# Designing a minibinder against formylmethanofuran dehydrogenase

The target is formylmethanofuran dehydrogenase from Candidatus Methanoliparales, or possibly one domain of it.

Target sequence: MKKTDIDEQIQKVEKHHGYLSSGAVLGIPMINYACDLLGCELEDDIFVTVETTNCLPDAIEALTRCRIGNKRLTIRDVGKFAISASKKWDEKGIRVFIDVKKLKNYPVIYDWYMNIRKVPHEEVLPEIMKAWTDILSYREITIEIPSKKKKIIAICEGCGEPYTLEKEDNKEKEKNLCADCSDRTSSNL

Starting binder: MTEKEKKAYEELLARYKVLGRLLGLAYEKDGKYYDKDGNEISEEEYFKIQKKYYDEFYEHFKKKYLQ

Modelled complex:
């Protein structure tokens, strides 16, 4: 996807997210920057981890083939407006994140992002469009390739429902309980 | 201008054009220009409507890439 197709990308994100969100629009330069650094296209077979549930998952889904259900999109919800991307079969990845030092050059974005004051969408969105990648930094990262742990289906002894667990865990447990039934014995809520 | 500067110019200009549409001013689609109501307008009229952001684009490009 060409970088001059920004309006198409914004329209895709707006449609997918449900409204024109400044946070979701900010995801556009983030994923494009990551793909440029990886030497790939948005539609390529890539893996993306987002570090927040706010806006970013929708931007990634709108612009890429990555979905939670196809295991190409992962949410690591630690409250950071950041993404990590890698090509399939590659241990090398790129993490793109908001650089607070660079935000100093864009005080409206800074105030909005840092919650210094209530900044309306109409005020911050133009500044995001102007800044684009100027407020972002990146670092190279190493992606851990998941081990080949076999998953099995067990029947919960508390509720009778099937659930997934790793094969090694099944051998060590005296009783098969799903997460809900395990939590019920500790919290009684 | 170098090829790198030409590419940077086009990329920056594209963002400022989209900004005009997002603010409900005027927009470009398929090489033609339209006002906020969807009526086709000349490039000259588009520029007049968008003048603030076009001036900002030029200063932005000059500051970042030509100095």
């Amino acid at each position: 996807m060409k970088k001059t197709d920004i309006d198409e990308q914004i329209q895709k994100v707006e449609k997918h997210h449900g409204y024109l969100s400044s946070g979701a629009v900010l995801g556009i330069p983030m994923i494009n920057y990551a793909c440029d650094l990886l030497g790939c296209e948005l539609e390529d077979d890539i893996f993306v981890t987002v570090e927040t549930t706010n806006c970013l998952p929708d931007a990634i889904e709108a612009l890429t083939r990555c979905r939670i259900g196809n295991k190409r999109l992962t949410i690591r919800d630690v409250g950071k407006f950041a993404i990590s991307a890698s090509k399939k079969w590659d241990e090398k990845g790129i993490r793109v994140f908001i650089d607070v030092k660079k935000l100093k050059n864009y005080p409206v974005i800074y105030d909005w992002y840092m919650n210094i004051r209530k900044v309306p969408h109409e005020e911050v969105l133009p500044e995001i469009m102007k800044a684009w990648t100027d407020i972002l930094s990146y670092r190279e990262i190493t992606i851990e390739i998941p081990s080949k742990k076999k998953k099995i289906i067990a029947i919960c002894e508390g509720c009778g429902e099937p659930y997934t667990l790793e094969k090694e865990d099944n051998k060590e447990k005296e009783k098969n309980l799903c997460a809900d039934c395990s939590d019920r014995t500790s919290s009684n809520l | 201008m170098t090829e790198k500067e030409k590419k940077a110019y086009e990329e920056l200009l594209a963002r400022y054009k989209v900004l005009g549409r997002l603010l409900g001013l005027a927009y470009e689609k398929d090489g033609k220009y339209y006002d906020k109501d969807g009526n086709e307008i000349s490039e000259e009229e588009y520029f007049k409507i968008q003048k603030k952001y076009y001036d900002e684009f030029y200063e932005h490009f000059k500051k970042k890439y030509l100095q």

All structures and binding outcomes described here are computed predictions, not measurements.

Round 1. The replacement R15V, in the binder's first helix, makes the modelled interface deteriorate sharply. Arg15 hydrogen-bonds to the backbone of target Met129 and Lys130 and lies against Trp132. Valine is short and has no side-chain donor, which may explain why no reliable pose emerges. The starting design remains the incumbent.

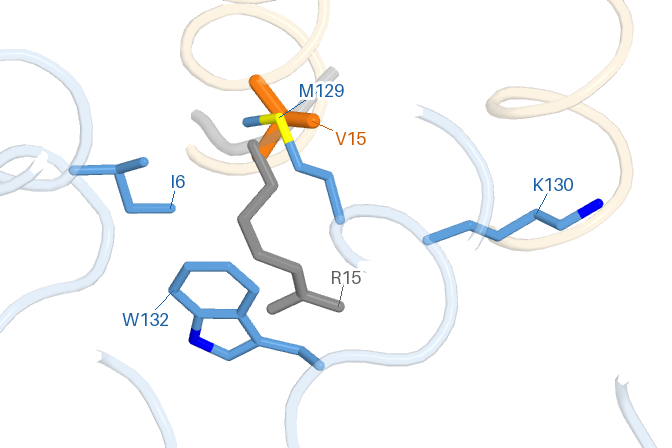
R15V beside target Met129, Lys130 and Trp132, with the old side chain gray, the new one orange and target residues blue. Each close-up shows one of several predicted models, with close polar atoms joined by dashes; the discussion ignores those that don't recur across predictions.

Round 2. With R15Y, the modelled interface deteriorates severely, and the binder's placement is uncertain. Tyrosine offers bulk and a hydroxyl, but probably cannot imitate a flexible, positively charged arginine donating hydrogen bonds to backbone carbonyls. Arg15 stays.

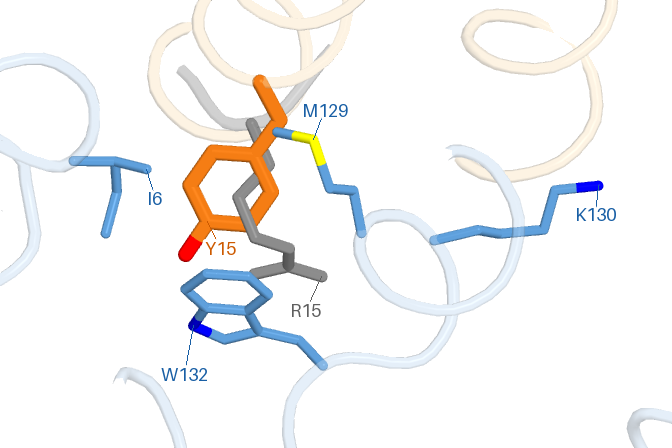
R15Y beside target Ile6, Met129, Lys130 and Trp132.

Round 3. Y16F and L19A enter the first helix together, and the modelled interface improves greatly. Tyr16 rests on target Lys130, whereas Phe16 has no lasting target contact; Ala19 keeps leucine's contact with Met129 but gives up Pro126. Elsewhere, binder Glu11, Lys17 and Leu22 gain contacts with target Met1, Lys3 and Leu20, respectively, while binder Val18 leaves Asp7 and Glu56 loses its salt bridge to Lys130. The binder may be settling differently, though neither replacement can be credited alone. Both pass into the new incumbent.

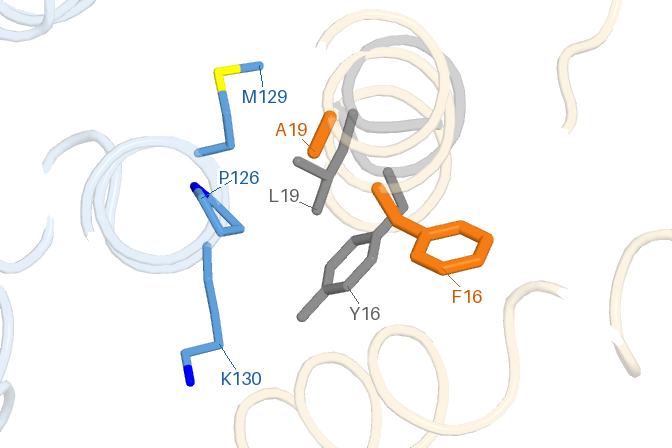
Y16F and L19A with target Pro126, Met129 and Lys130.

Round 4. Q50N, in the second helix, leaves the modelled interface essentially unchanged. Neither amide side chain touches the target consistently, and the loss of binder Glu11's hydrogen bond to target Met1 carries no evident cost. The incumbent keeps Gln50.

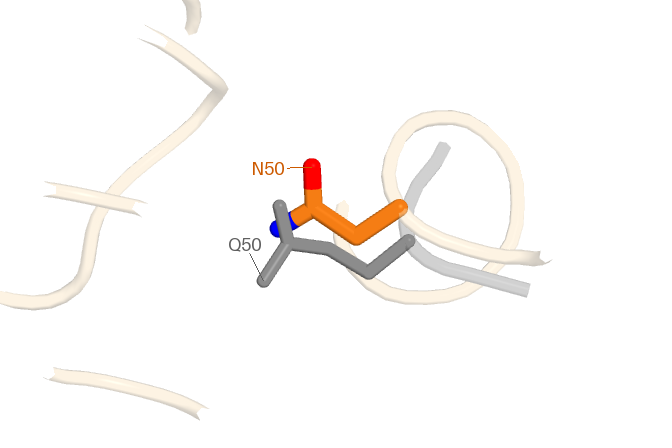
Q50N, with no target residue near enough to be drawn.

Round 5. Under R15G and L23M, the modelled interface deteriorates drastically. No dependable pose is found. Glycine removes Arg15's hydrogen bonds and its packing against target Ile6, Met129 and Trp132, and also tends to weaken helices. Rounds 1 and 2 make this the likelier cause, although replacing Leu23, which lies on target Glu122 and Pro126, may contribute. Neither replacement is kept.

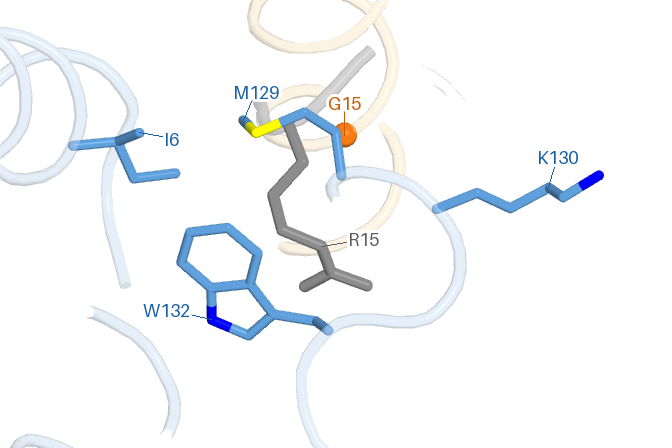
R15G, laid onto the earlier design's pose, near target Ile6, Met129, Lys130 and Trp132.

Round 6. After E56D in the second helix, the modelled interface improves. Both acids sit near the like charge of target Glu127, and the only other change is that binder Arg15 loses contact with target Ile6. A shorter side chain might ease the repulsion, but the contacts do not establish this. Asp56 joins the incumbent.

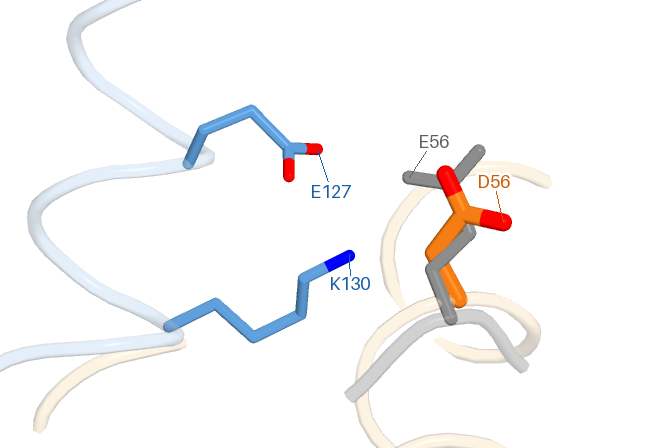
E56D near target Glu127 and Lys130.

Round 7. A19K is paired with D56S, and the modelled interface deteriorates steeply, leaving no trustworthy pose. Lysine brings a charge to where Ala19 meets the nonpolar side chain of target Met129, a plausible penalty. Serine removes the acid near target Glu127. This round cannot separate the two effects, and the incumbent stands.

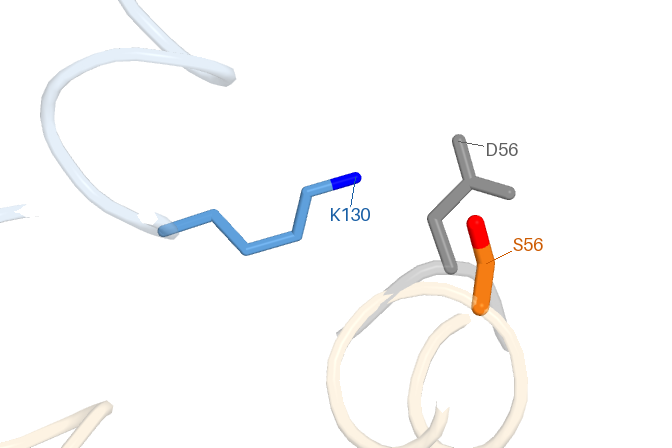
D56S, laid onto the earlier design's pose, near target Lys130.

Round 8. F16I causes the modelled interface to deteriorate markedly. Neither residue has a steady target contact, so the effect is presumably indirect: the aromatic ring may support the binder's fold in a way that branched isoleucine cannot. Binder Lys17 loses target Lys3 and Val18 regains Asp7, consistent with a shifted helix. Phe16 is retained.

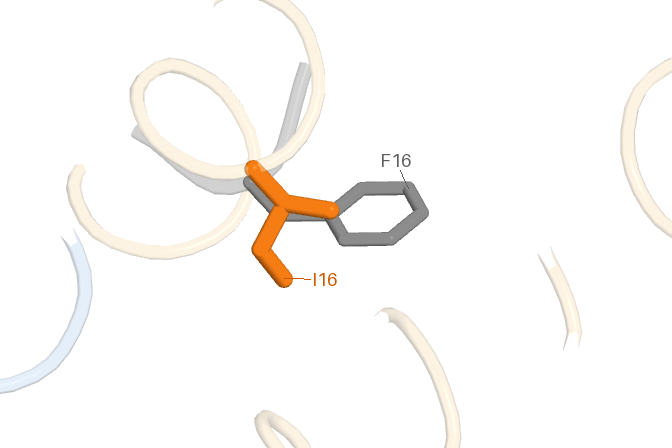
F16I, with no target residue within drawing range.

Round 9. A19L restores the original leucine, and the modelled interface improves. Alanine reaches only target Met129, while leucine also covers Leu125 and Pro126, apparently filling this hydrophobic patch better. Binder Arg15 regains target Ile6, Glu28 packs against Lys3 and Asp56 against Lys130, although Leu23 loosens from Pro126. The result suggests that Y16F drove the gain in round 3. Leu19 is carried forward.

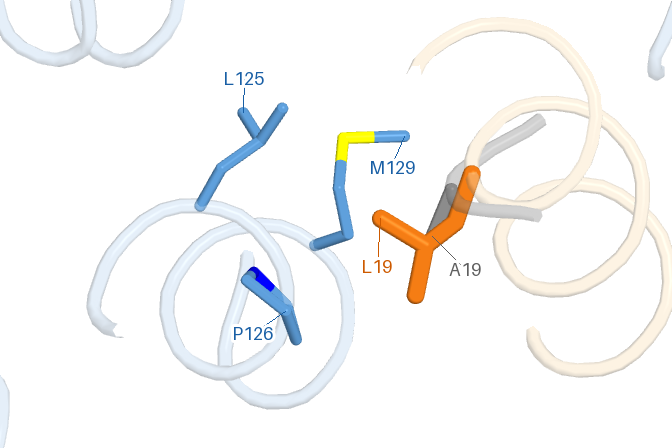
A19L against target Leu125, Pro126 and Met129.

Round 10. With E11Y and H60N, one in each helix, the modelled interface deteriorates heavily. Tyr11 trades a hydrogen bond to the backbone of target Met1 for contacts with Lys3, Thr4, Ile6 and Trp132, including a hydrogen bond to the last. Asn60 still touches target Lys130, and hydrogen-bonds to Tyr106 where histidine packs against it. Meanwhile binder Ala14 and Lys17 lose target Lys3, and Glu28 loses its backbone hydrogen bond to that residue. These losses may outweigh the new contacts, though the responsible replacement is unclear. Both are dropped.

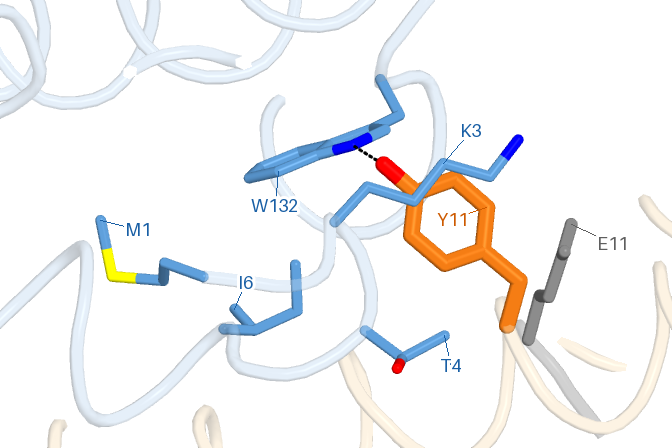
E11Y among target Met1, Lys3, Thr4, Ile6 and Trp132.

Round 11. The modelled interface deteriorates strongly with L12E and V18M. Position 12 only grazes target Lys130 either way, and glutamate forms no salt bridge there. Met18 keeps valine's contact with target Ile6 but exchanges Met129 for Asp7. Binder Arg15 loses its hydrogen bond to target Lys130, and Lys17 and Glu28 lose contacts with Lys3. The longer methionine may displace the helix, but the new charge could also matter. The incumbent is unchanged.

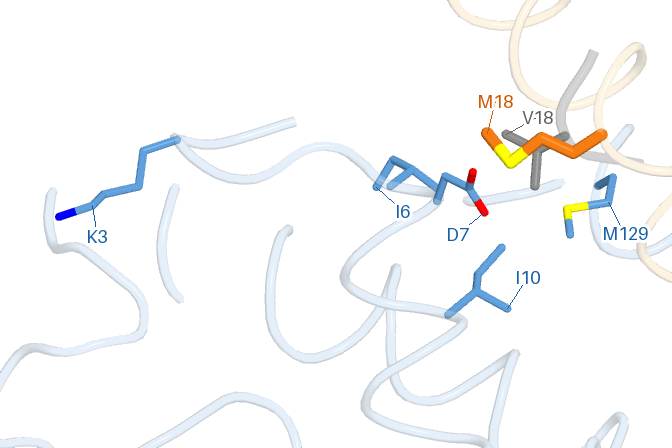
V18M with target Lys3, Ile6, Asp7, Ile10 and Met129.

Round 12. L12V leaves the modelled interface about level. Leucine's glancing contact with target Lys130 disappears, while binder His60 gives up target Tyr106 and gains a hydrogen bond to the backbone of Lys130. Position 12 seems peripheral enough to accept a smaller hydrophobic residue. Leu12 stays.

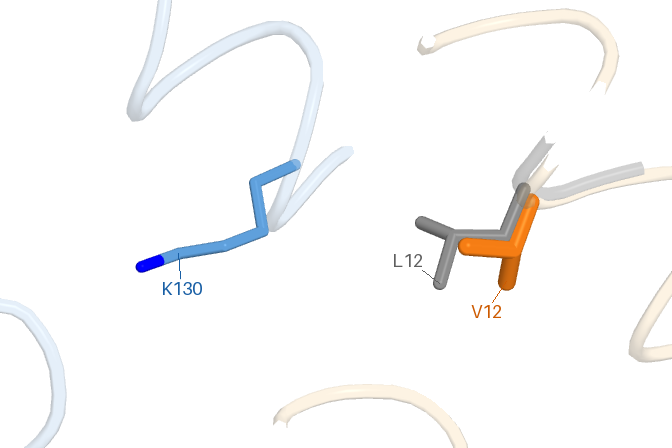
L12V near target Lys130.

Round 13. When D56S is tried alone, the modelled interface holds steady. Asp56 now forms a salt bridge with target Lys130 while lying near Glu127; serine substitutes a hydrogen bond to Lys130 and carries no charge. Lost attraction and relieved repulsion may cancel. This points to A19K as the main liability in round 7, although the background differs. The incumbent retains Asp56.

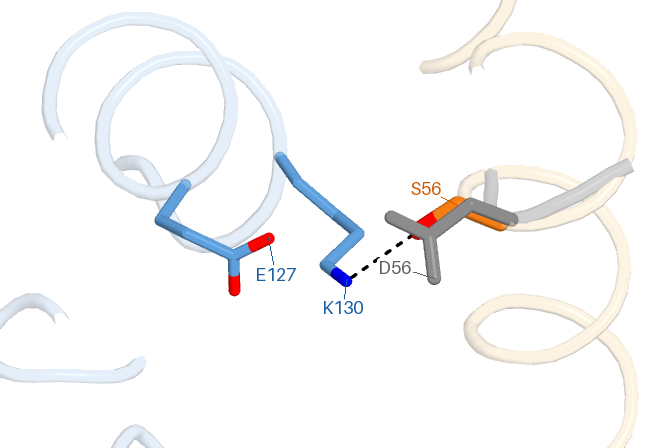
D56S near target Glu127 and Lys130.

Round 14. On making V18L, the modelled interface deteriorates. Valine contacts target Ile6 and Met129, whereas leucine meets Lys3, Ile6 and Asp7. Binder Leu19 also loses Met129, and Arg15 loses its hydrogen bond to target Lys130. As with methionine, a larger side chain seems to disturb its neighbours' seating. Val18 remains.

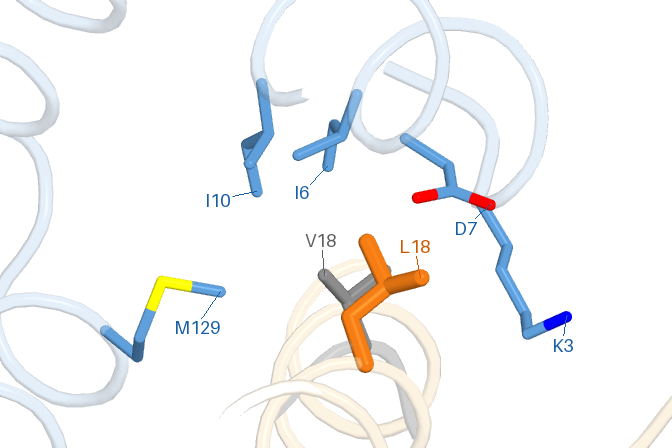
V18L with target Lys3, Ile6, Asp7, Ile10 and Met129.

Round 15. H60Y makes the modelled interface deteriorate sharply. Histidine lies against target Tyr106 and Lys130, but the larger tyrosine keeps only Lys130, and binder Glu28 loses its backbone hydrogen bond to target Lys3. Losing Tyr106 is unlikely to be the whole explanation, since round 12 tolerates that; a poor fit of the larger ring is possible. His60 is kept.

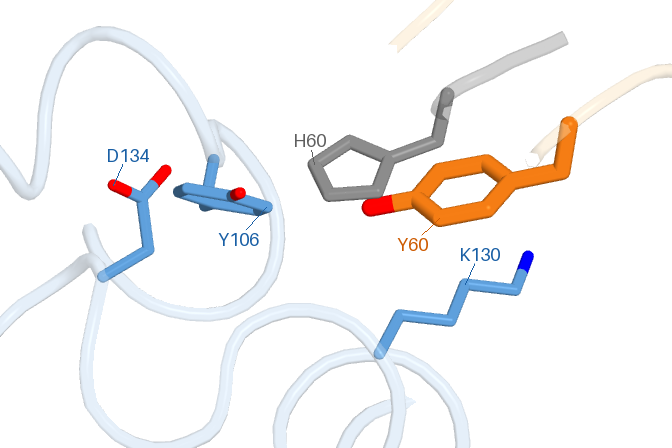
H60Y near target Tyr106, Lys130 and Asp134.

Round 16. V18A is combined with L23F, and the modelled interface deteriorates. Phe23 packs against target Glu122, Leu125 and Pro126, where leucine makes only marginal contact. Ala18, however, exchanges target Ile6 and Met129 for Asp7. Binder Arg15 again loses its hydrogen bond to target Lys130, and Ala14 and Lys17 leave Lys3. Alanine may be too small for the site, though the effect of phenylalanine is not isolated. Neither is adopted.

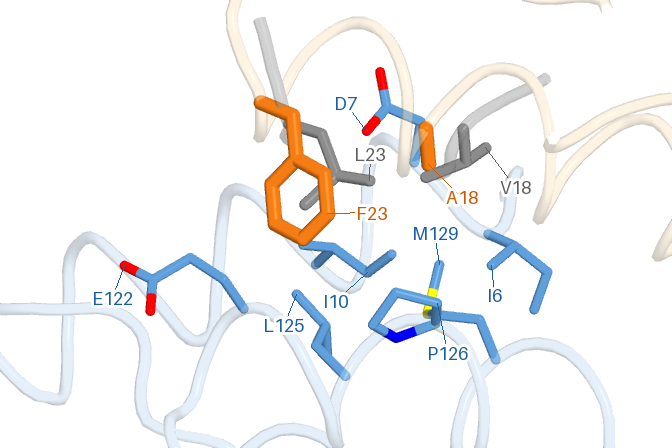
V18A and L23F with target Ile6, Asp7, Ile10, Glu122, Leu125, Pro126 and Met129.

The best design overall is the incumbent from round 9, which differs from the start only by Y16F and E56D. Its modelled interface is greatly improved and is predicted with confidence.

Final binder: MTEKEKKAYEELLARFKVLGRLLGLAYEKDGKYYDKDGNEISEEEYFKIQKKYYDDFYEHFKKKYLQ

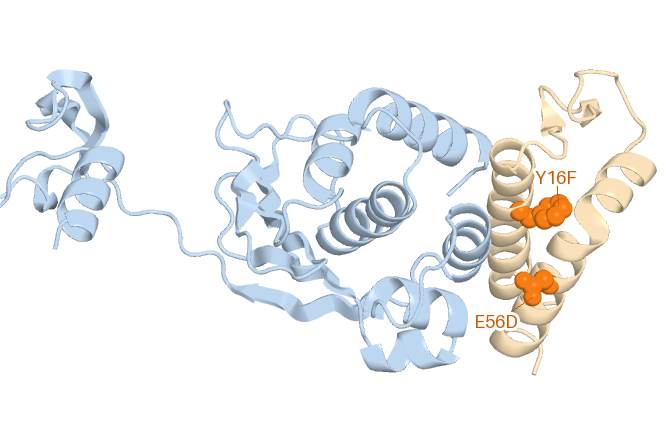
The whole final complex, with the target pale blue, the binder pale orange and side chains that differ from the start as orange spheres.

For this target, the predictions favor a first helix anchored by arginine at position 15, hydrogen-bonded to the backbone of target Met129 and Lys130. Beside it they favor closely fitted hydrophobic side chains: binder Val18 on target Ile6 and Met129, Leu19 on Leu125, Pro126 and Met129, and Leu22 on Ile10, Leu20 and Leu125. Phenylalanine is preferred at binder position 16, despite having no steady target contact.

Around this core, the favored design forms salt bridges from binder Arg21, Glu28 and Lys64 to target Asp7, Lys3 and Asp134, respectively, though none of these binder residues is varied. On the second helix, the predictions favor histidine at 60 and a short polar residue, aspartate or serine, at 56 facing target Lys130. Binder positions 12 and 50 tolerate the conservative replacements tried. The changes to avoid are removing Arg15, enlarging Val18 or His60, placing isoleucine at 16 and, probably, putting lysine at 19.